The target was the bacterial gliding motility protein GldC, or possibly one domain of it: MSRKAEIKMIVDLDEDNVPTRIEWEASEGQESGPILCESMMLSVWDSKNKTTAAIDLWIKDTTIDDINIYFYQVIHKMADTYLKATKNSEISNSIHEFGESFGTSLGILKRSTQ

The starting design was a 68-residue minibinder: QRYPFNFSISFFFDFDLSEDDGEYTLTIPYFDDDGDLVIIDIIVRKEGNRLIITIIIEVIDPEDLEQQ

Here is the predicted structure of the unmutated complex.
């Protein structure tokens, strides 16, 4: 018995090939409509070639402040996923520590100074 | 007004989507721990002012493979 799932993303581009609108839809859930998003990062491990394929998109109207918050959150989520996948809390905590430094340096977080 | 990086498409294989219309497909087959064949297809297609990205994940039971 075979099972199939599909994720489809439609990206509108301006005349300079810059994304202006991103919507995505997963095949599961008959009544799910397309979901609008402003940024996405896709990473796929190709175990045959031992390489990572990446598709990273963000729309024209996304601000640097929003990108900074997005990356801050992605860093912490990567640390959590790494912990779940490996049980290596030492490395996961190191990634979280970088995330805190990233957030402090970019003004997302209040500096801890005393 | 600043010009932030609004767009980045990077493939580890130096695929360039800045050209006119086109399509790139990456297919990643593997067998999972249950012996099922898993196929991940990533299809990136540029059609005029649209980029269409489709990710298809299919899991095929070994018995279905033997019927072909």
């Amino acid at each position: 018995m075979s099972r199939k799932a599909e994720i489809k993303m439609i990206v509108d581009l301006d005349e300079d090939n810059v994304p202006t609108r991103i919507e995505w839809e997963a095949s599961e859930g008959q009544e799910s409509g397309p979901i609008l998003c402003e940024s996405m990062m896709l990473s796929v491990w190709d175990s045959k070639n031992k390489t990572t394929a990446a598709i990273d998109l963000w729309i024209k109207d996304t601000t640097i402040d929003d990108i900074n918050i997005y990356f801050y959150q992605v860093i912490h989520k990567m640390a959590d996923t790494y912990l779940k996948a490996t049980k290596n809390s030492e490395i996961s905590n190191s990634i979280h520590e970088f995330g805190e430094s990233f957030g402090t340096s970019l003004g997302i977080l209040k500096r801890s100074t005393q | 007004q600043r010009y932030p990086f609004n767009f980045s498409i990077s493939f580890f294989f130096d695929f360039d989507l800045s050209e006119d219309d086109g399509e790139y497909t990456l297919t990643i087959p593997y067998f999972d721990d249950d012996g099922d064949l898993v196929i991940i297809d990533i299809i990136v297609r540029k059609e005029g002012n649209r980029l269409i990205i489709t990710i298809i994940i299919e899991v095929i039971d070994p018995e279905d493979l033997e019927q072909q």

The site consisted mainly of two stretches of GldC. The binder's fourth strand paired, backbone to backbone, with the stretch from target R3 to L13, while its first helix and strand lay against target I55 to K60. Other hydrophobic binder side chains covered target M9, L42 and V44.

None of these binders was made or assayed; both structures and outcomes were computed. Below, target residues are labeled as such, and all others belong to the binder.

## Mutant 1

P4E and D61L left predicted affinity about where it started. P4 in the first helix lost a marginal contact with target I64, and loop position 61 only grazed target M1 with either side chain. Both seemed peripheral, and the starting design remained the running best.

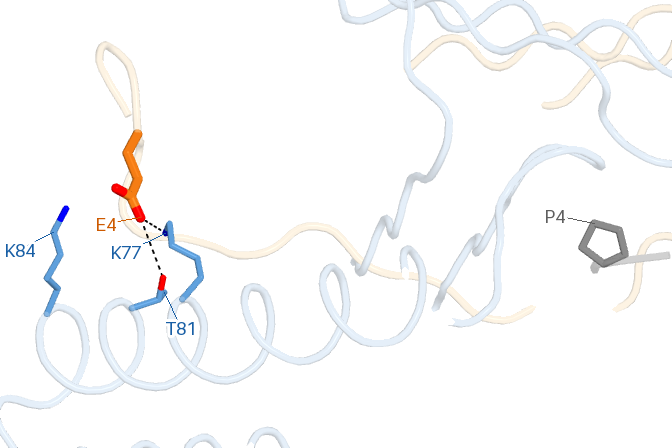
P4E near target K77, T81 and K84, with the old binder overlaid on the new pose, the old side chain gray, the new one orange and target residues blue. The close-ups each come from a single predicted structure, whose polar contacts are dashed; the description keeps to bonds found in a majority of the models.

## Mutant 2

I53W with I55M gave a far poorer predicted binder. In the fourth strand, I53 had rested on target M9 and I55, and binder I55 on target M9 and L42. The mutant could not be placed reliably, so its contacts were unknown. Tryptophan may have overfilled this hydrophobic patch, but the mutations were not separated.

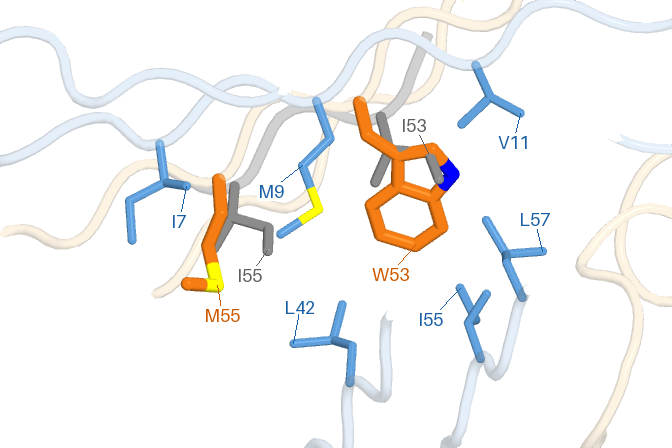
I53W and I55M with target I7, M9, V11, L42, I55 and L57.

## Mutant 3

The calculation was indifferent to F12S, T54I and V59T, which were not kept. In the fourth strand, I54 still met target E6, while T59 kept its backbone bond to target R3 but lost the packing. Loop residue S12 found no lasting partner. Elsewhere, gains such as a backbone bond from S10 to target A54 may have offset losses such as I9's contact with target L57.

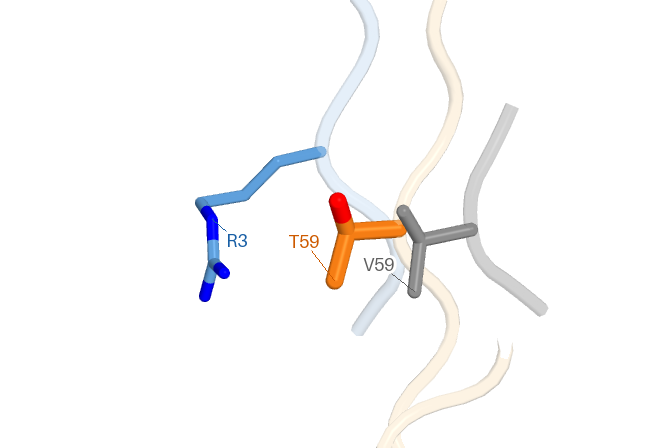
V59T beside target R3.

## Mutant 4

N6D, F7E and F12D were expected to enhance affinity, and this mutant became the running best. The two first-helix positions loosened their hold on target V18, W58 and K60. However, where F12 had only brushed target T52, D12 packed and hydrogen-bonded against target A54. S8 and S10 also gained backbone bonds to target W58 and D56, respectively. This strand-like pairing plausibly explained the gain, although no single mutation could be credited.

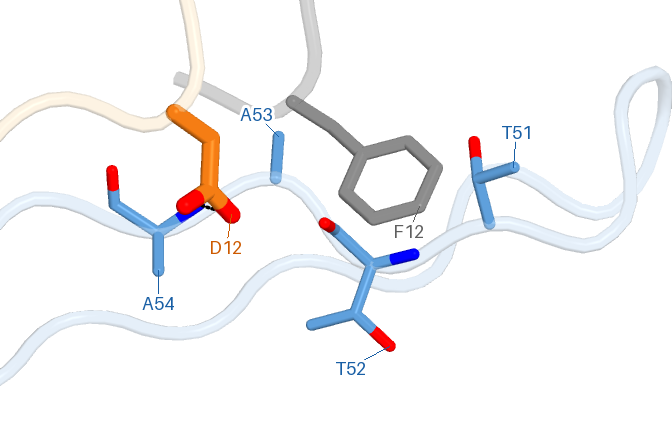
F12D alongside target T51 to A54.

## Mutant 5

Adding E7K and T25I made no appreciable difference to predicted affinity. Helix position 7 skimmed target W58 with either charge, and position 25 in the second strand had no stable contact before or after. Neither mutation was retained.

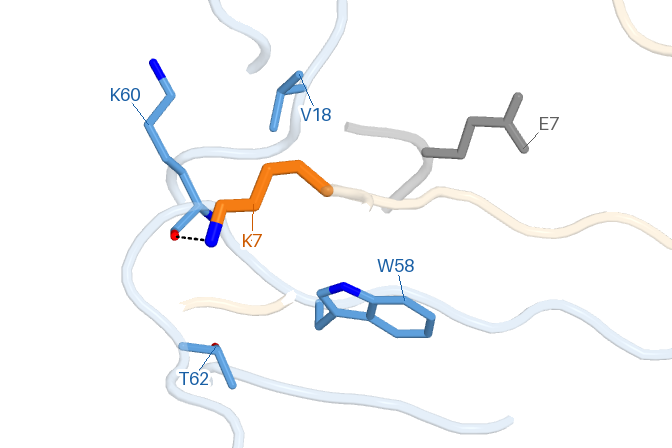
E7K near target V18, W58, K60 and T62, with the old binder overlaid on the new pose.

## Mutant 6

D12S and N49K were favored by the calculation and carried forward. S12 preserved the contacts with target A54 and added a hydrogen bond to the backbone of target T52. In the loop before the fourth strand, K49 kept the backbone bond to target L13, but also lay against target L13, D14 and E15 and hydrogen-bonded to target N17. A long, positive side chain probably suited that acidic loop, though either mutation could have supplied the gain.

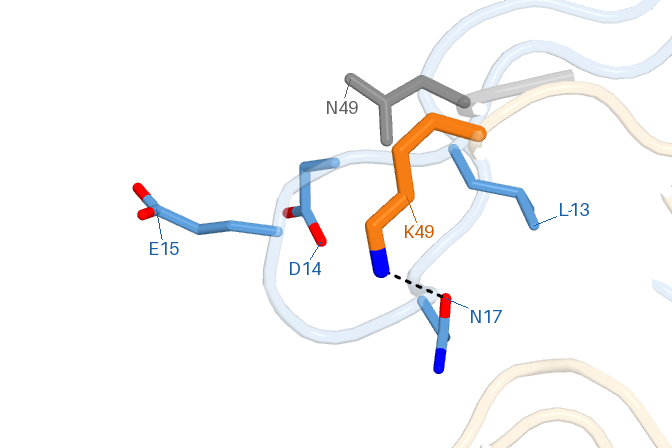
N49K among target L13, D14, E15 and N17.

## Mutant 7

With Q1N and D64E, predicted binding matched the running best, which stayed in place. The first residue had no lasting contact in either form. In the second helix, the longer glutamate reached the backbone of target S2 as well as target M1, without evident benefit.

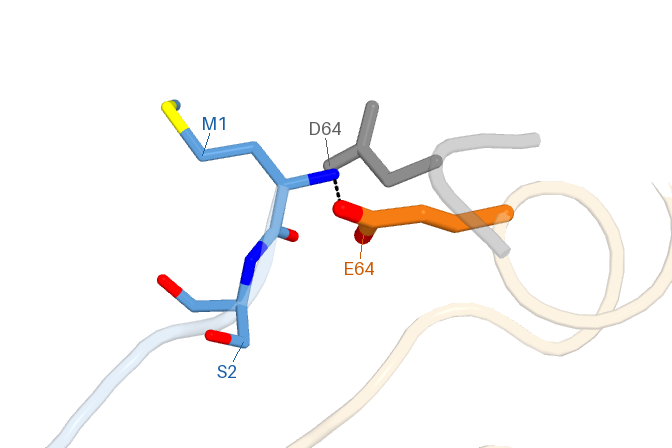
D64E beside target M1 and S2.

## Mutant 8

S18T, I55L, I60V and D64I were neither favored nor disfavored, and were left behind. L55 maintained strand pairing while its packing shifted from target L42 to target I7, suggesting that a similarly sized aliphatic residue fitted. Positions 18 and 60 had little contact to lose. I64 gave up target M1 altogether, so that contact appeared dispensable.

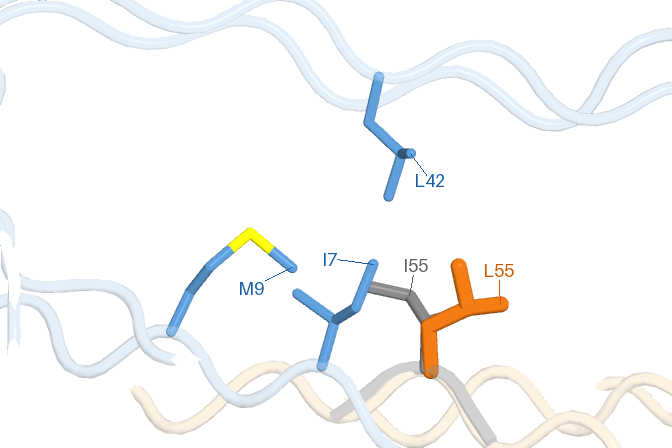
I55L with target I7, M9 and L42.

## Mutant 9

Combining S8F, L51I and I60N produced a comparable predicted binder, and the running best was unchanged. S8 had contacted target W58, whereas the phenylalanine ring also spread over target V18, P19, I59 and K60. In the fourth strand, I51 added packing against target L13 and N60 stayed marginal. The broader contacts did not explain the flat result.

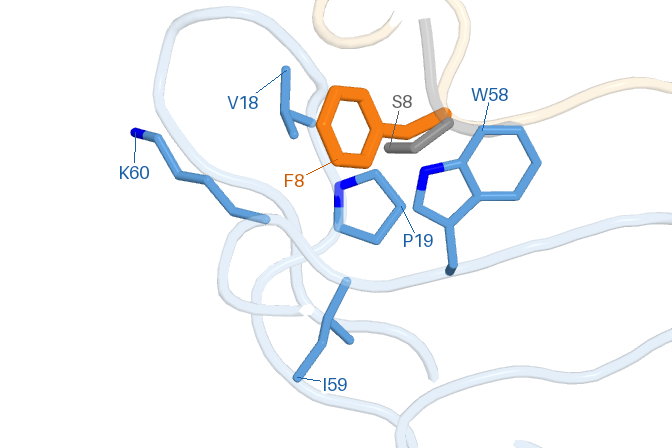
S8F among target V18, P19, W58, I59 and K60.

## Mutant 10

S12D and I42L were expected to leave affinity essentially unchanged and were not adopted. D12 lost the bond to target T52 but held on to target A54, suggesting that either small polar residue served. In the third strand, L42 traded packing against target V44 for several glancing contacts.

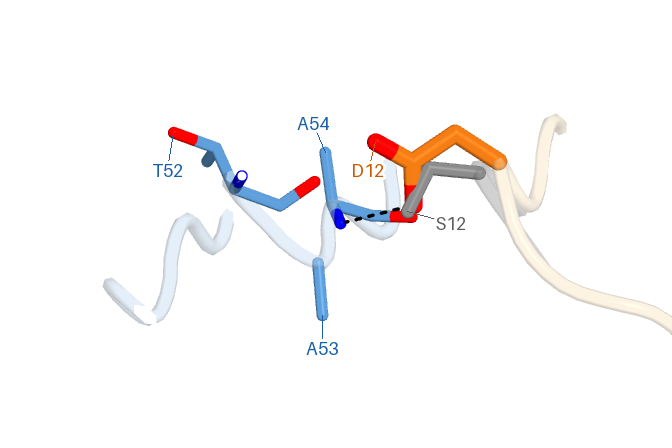
S12D beside target T52, A53 and A54.

## Mutant 11

F11W, L26P and K49L were strongly disfavored by the calculation. In the first strand, W11 lost phenylalanine's contact with target I55, while L49 lost lysine's hydrogen bond to target N17 and its packing against target L13. L26 had made only faint contacts, but proline lacks a backbone NH and may have disrupted the second strand. Any of the three could have contributed.

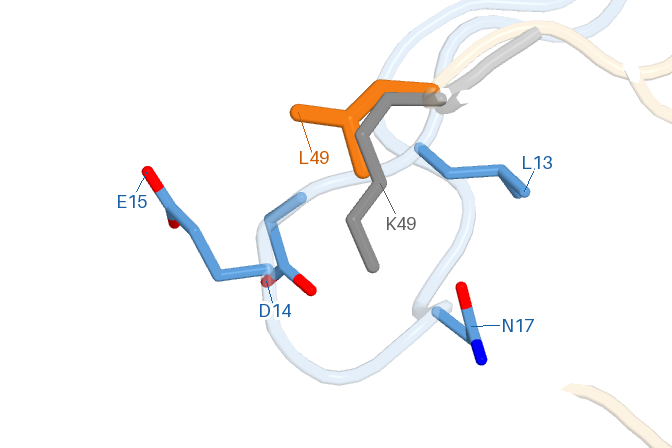
K49L with target L13, D14, E15 and N17.

## Mutant 12

F11N and I57Y were expected to reduce affinity. Y57 kept the fourth strand's backbone bond to target A5, but the small, polar N11 no longer reached target I55. Losing that hydrophobic contact was a plausible cause, as in the previous mutant, though a cost from the tyrosine could not be excluded.

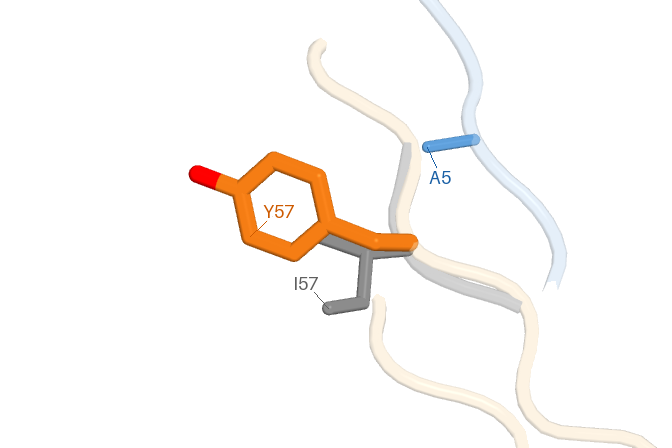
I57Y opposite target A5.

## Mutant 13

The mutant carrying S8L, S10W, I55W and D64Y was a poorer predicted binder. Backbone pairing survived at positions 8, 10 and 55, and the larger side chains added packing: L8 with target V18, W10 with target A54 and D56, and W55 with target I7. Y64 lost a hydrogen bond to target M1, but mutant 8 had tolerated that loss. The contacts offered no clear cause; crowding by the tryptophans was one possibility.

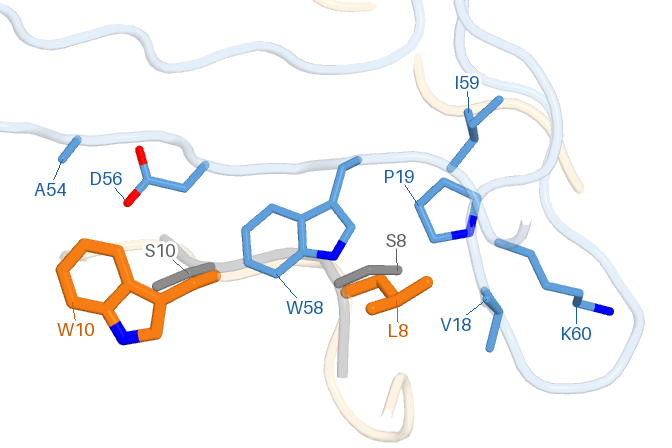
S8L and S10W near target V18, A54, D56 and W58.

## Mutant 14

The calculation disfavored L26K, I28K and E58R. Both second-strand lysines formed salt bridges with target D46, and R58 in the fourth strand settled against target K4. Salt bridges do not always repay the cost of stripping water from charged groups, and replacing two hydrophobic residues may also have weakened the binder's core. R58 additionally brought like charges together.

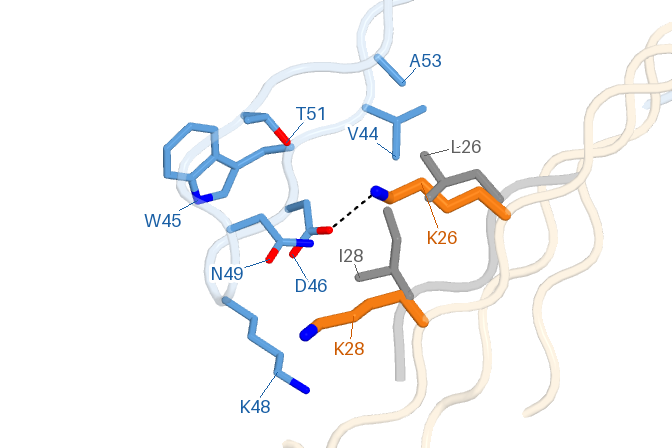
L26K and I28K around target V44, D46 and A53.

## Mutant 15

S10M, S12F and S18Q lowered predicted affinity. M10 lost the backbone bond to target D56, F12 lost the bonds to target T52 and A54, and nearby S8 let go of target W58. Loop position 18 remained marginal. The pairing gained in mutant 4 had thus come apart, perhaps because bulky phenylalanine had returned to position 12.

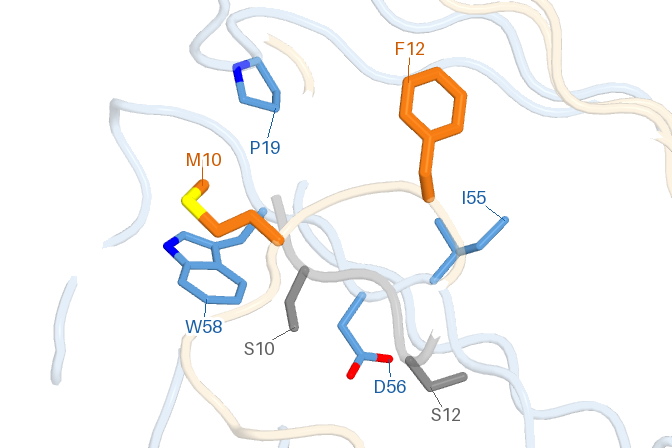
S10M and S12F near target P19, I55, D56 and W58, with the old binder overlaid on the new pose.

## Mutant 16

Together, S10N, F11V, L17H and T54Y made a poorer predicted binder. N10 added a hydrogen bond to target D56, V11 still met target I55, and Y54 reached target K8 as well as target E6. However, loop residue H17 lost leucine's packing and backbone bond with target N17, and S12 stopped packing against target A54. These losses may have outweighed the additions.

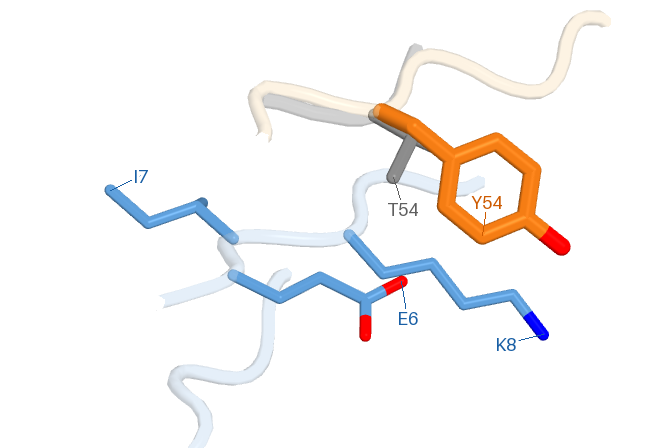
T54Y alongside target E6, I7 and K8.

## Mutant 17

Predicted affinity held steady with S10I, K49H and D64W, so the running best was still mutant 6. I10 kept its backbone bond and added packing against target W58, whereas H49 retained only the backbone bond to target L13. W64 touched target M1 without hydrogen bonding. Lysine's extra contacts therefore seemed either modest in value or replaceable.

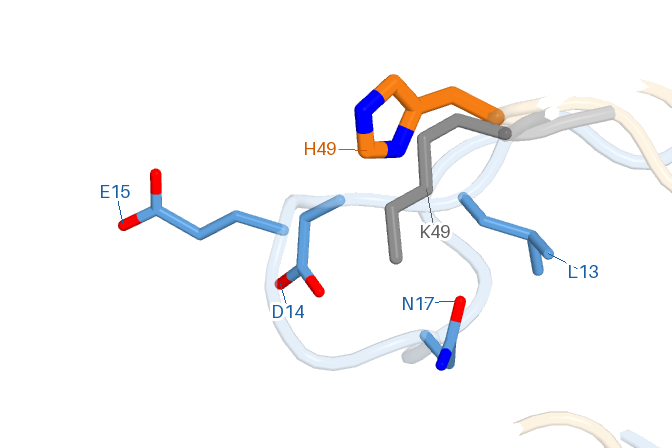
K49H near target L13, D14, E15 and N17.

## Mutant 18

S8Y, L17M, V59I and D64E yielded a better predicted binder, which became the running best. Y8 kept the backbone bond to target W58 and extended its packing to target V18, I59 and K60. M17 shifted its packing to target L13 while still bonding to target N17. I59 retained only its backbone pairing with target R3. E64 added hydrogen bonds to target S2, and D61 engaged target M1. Because D64E and an aromatic residue at position 8 had each appeared in neutral mutants, the gain may have depended on the combination.

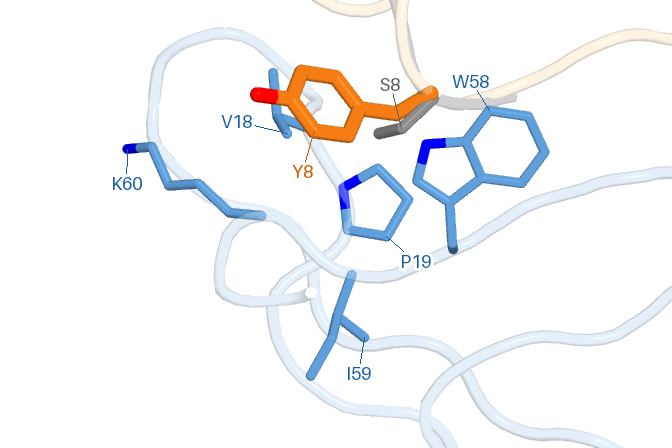
S8Y among target V18, P19, W58, I59 and K60.

## Mutant 19

Y8L, I59V and E64D were disfavored by the calculation and not kept. L8 touched everything tyrosine had, plus target P19, and V59 regained packing against target R3, while the shorter D64 lost the bonds to target S2. An aromatic ring may have suited the surface around target W58 better than leucine, which appeared only in poorer mutants. The accompanying reversions left that uncertain.

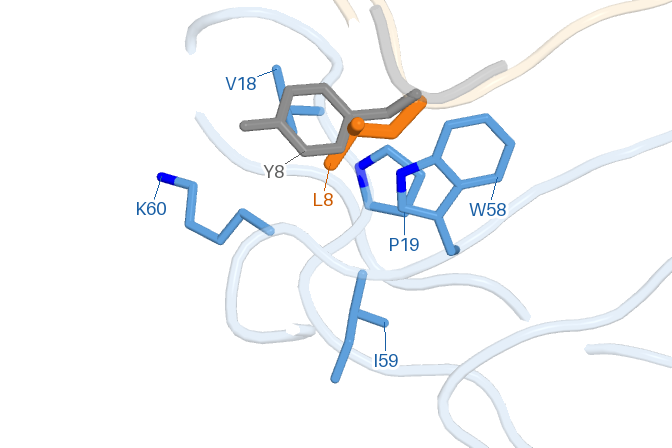
Y8L with target V18, P19, W58, I59 and K60.

## The final design and what GldC wants

The overall best was mutant 18, a far better predicted binder than the start, with a confidently modelled interface. It carried N6D, F7E, S8Y, F12S, L17M, N49K, V59I and D64E.

Its sequence was: QRYPFDEYISFSFDFDMSEDDGEYTLTIPYFDDDGDLVIIDIIVRKEGKRLIITIIIEIIDPEELEQQ

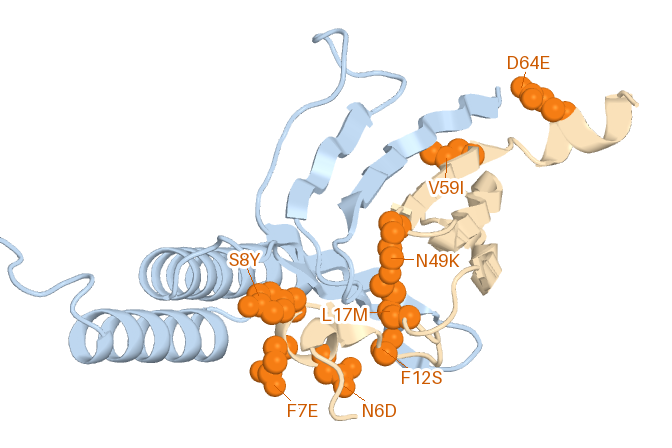
The whole final complex, with the target pale blue, the binder pale orange and side chains that differ from the start as orange spheres.

The predictions favored backbone pairing along both stretches of GldC: binder positions 49 to 59 against target R3 to L13, and positions 8, 10 and 12 against target W58, D56 and A54. The second pairing went with a small polar residue, serine or aspartate, at position 12. Hydrophobic packing came from F11 and I53 against target I55, from I53 and a medium aliphatic residue at 55 around target M9 and L42, and from I28 and I42 against target V44.

At the edges, the favored combination had tyrosine at 8 beside target W58, methionine at 17 against target L13, lysine at 49 along the acidic loop and glutamate at 64 by the target's N-terminus. Positions 49 and 64 tolerated some alternatives, and no mutation was assessed alone.

With that caveat, the predictions argued against tryptophan at 53 or 55, tryptophan or asparagine at 11, phenylalanine at 12, and proline or lysines in place of the second strand's hydrophobic residues. They favored preserving both backbone pairings and the hydrophobic packing over simply adding bulk or salt bridges.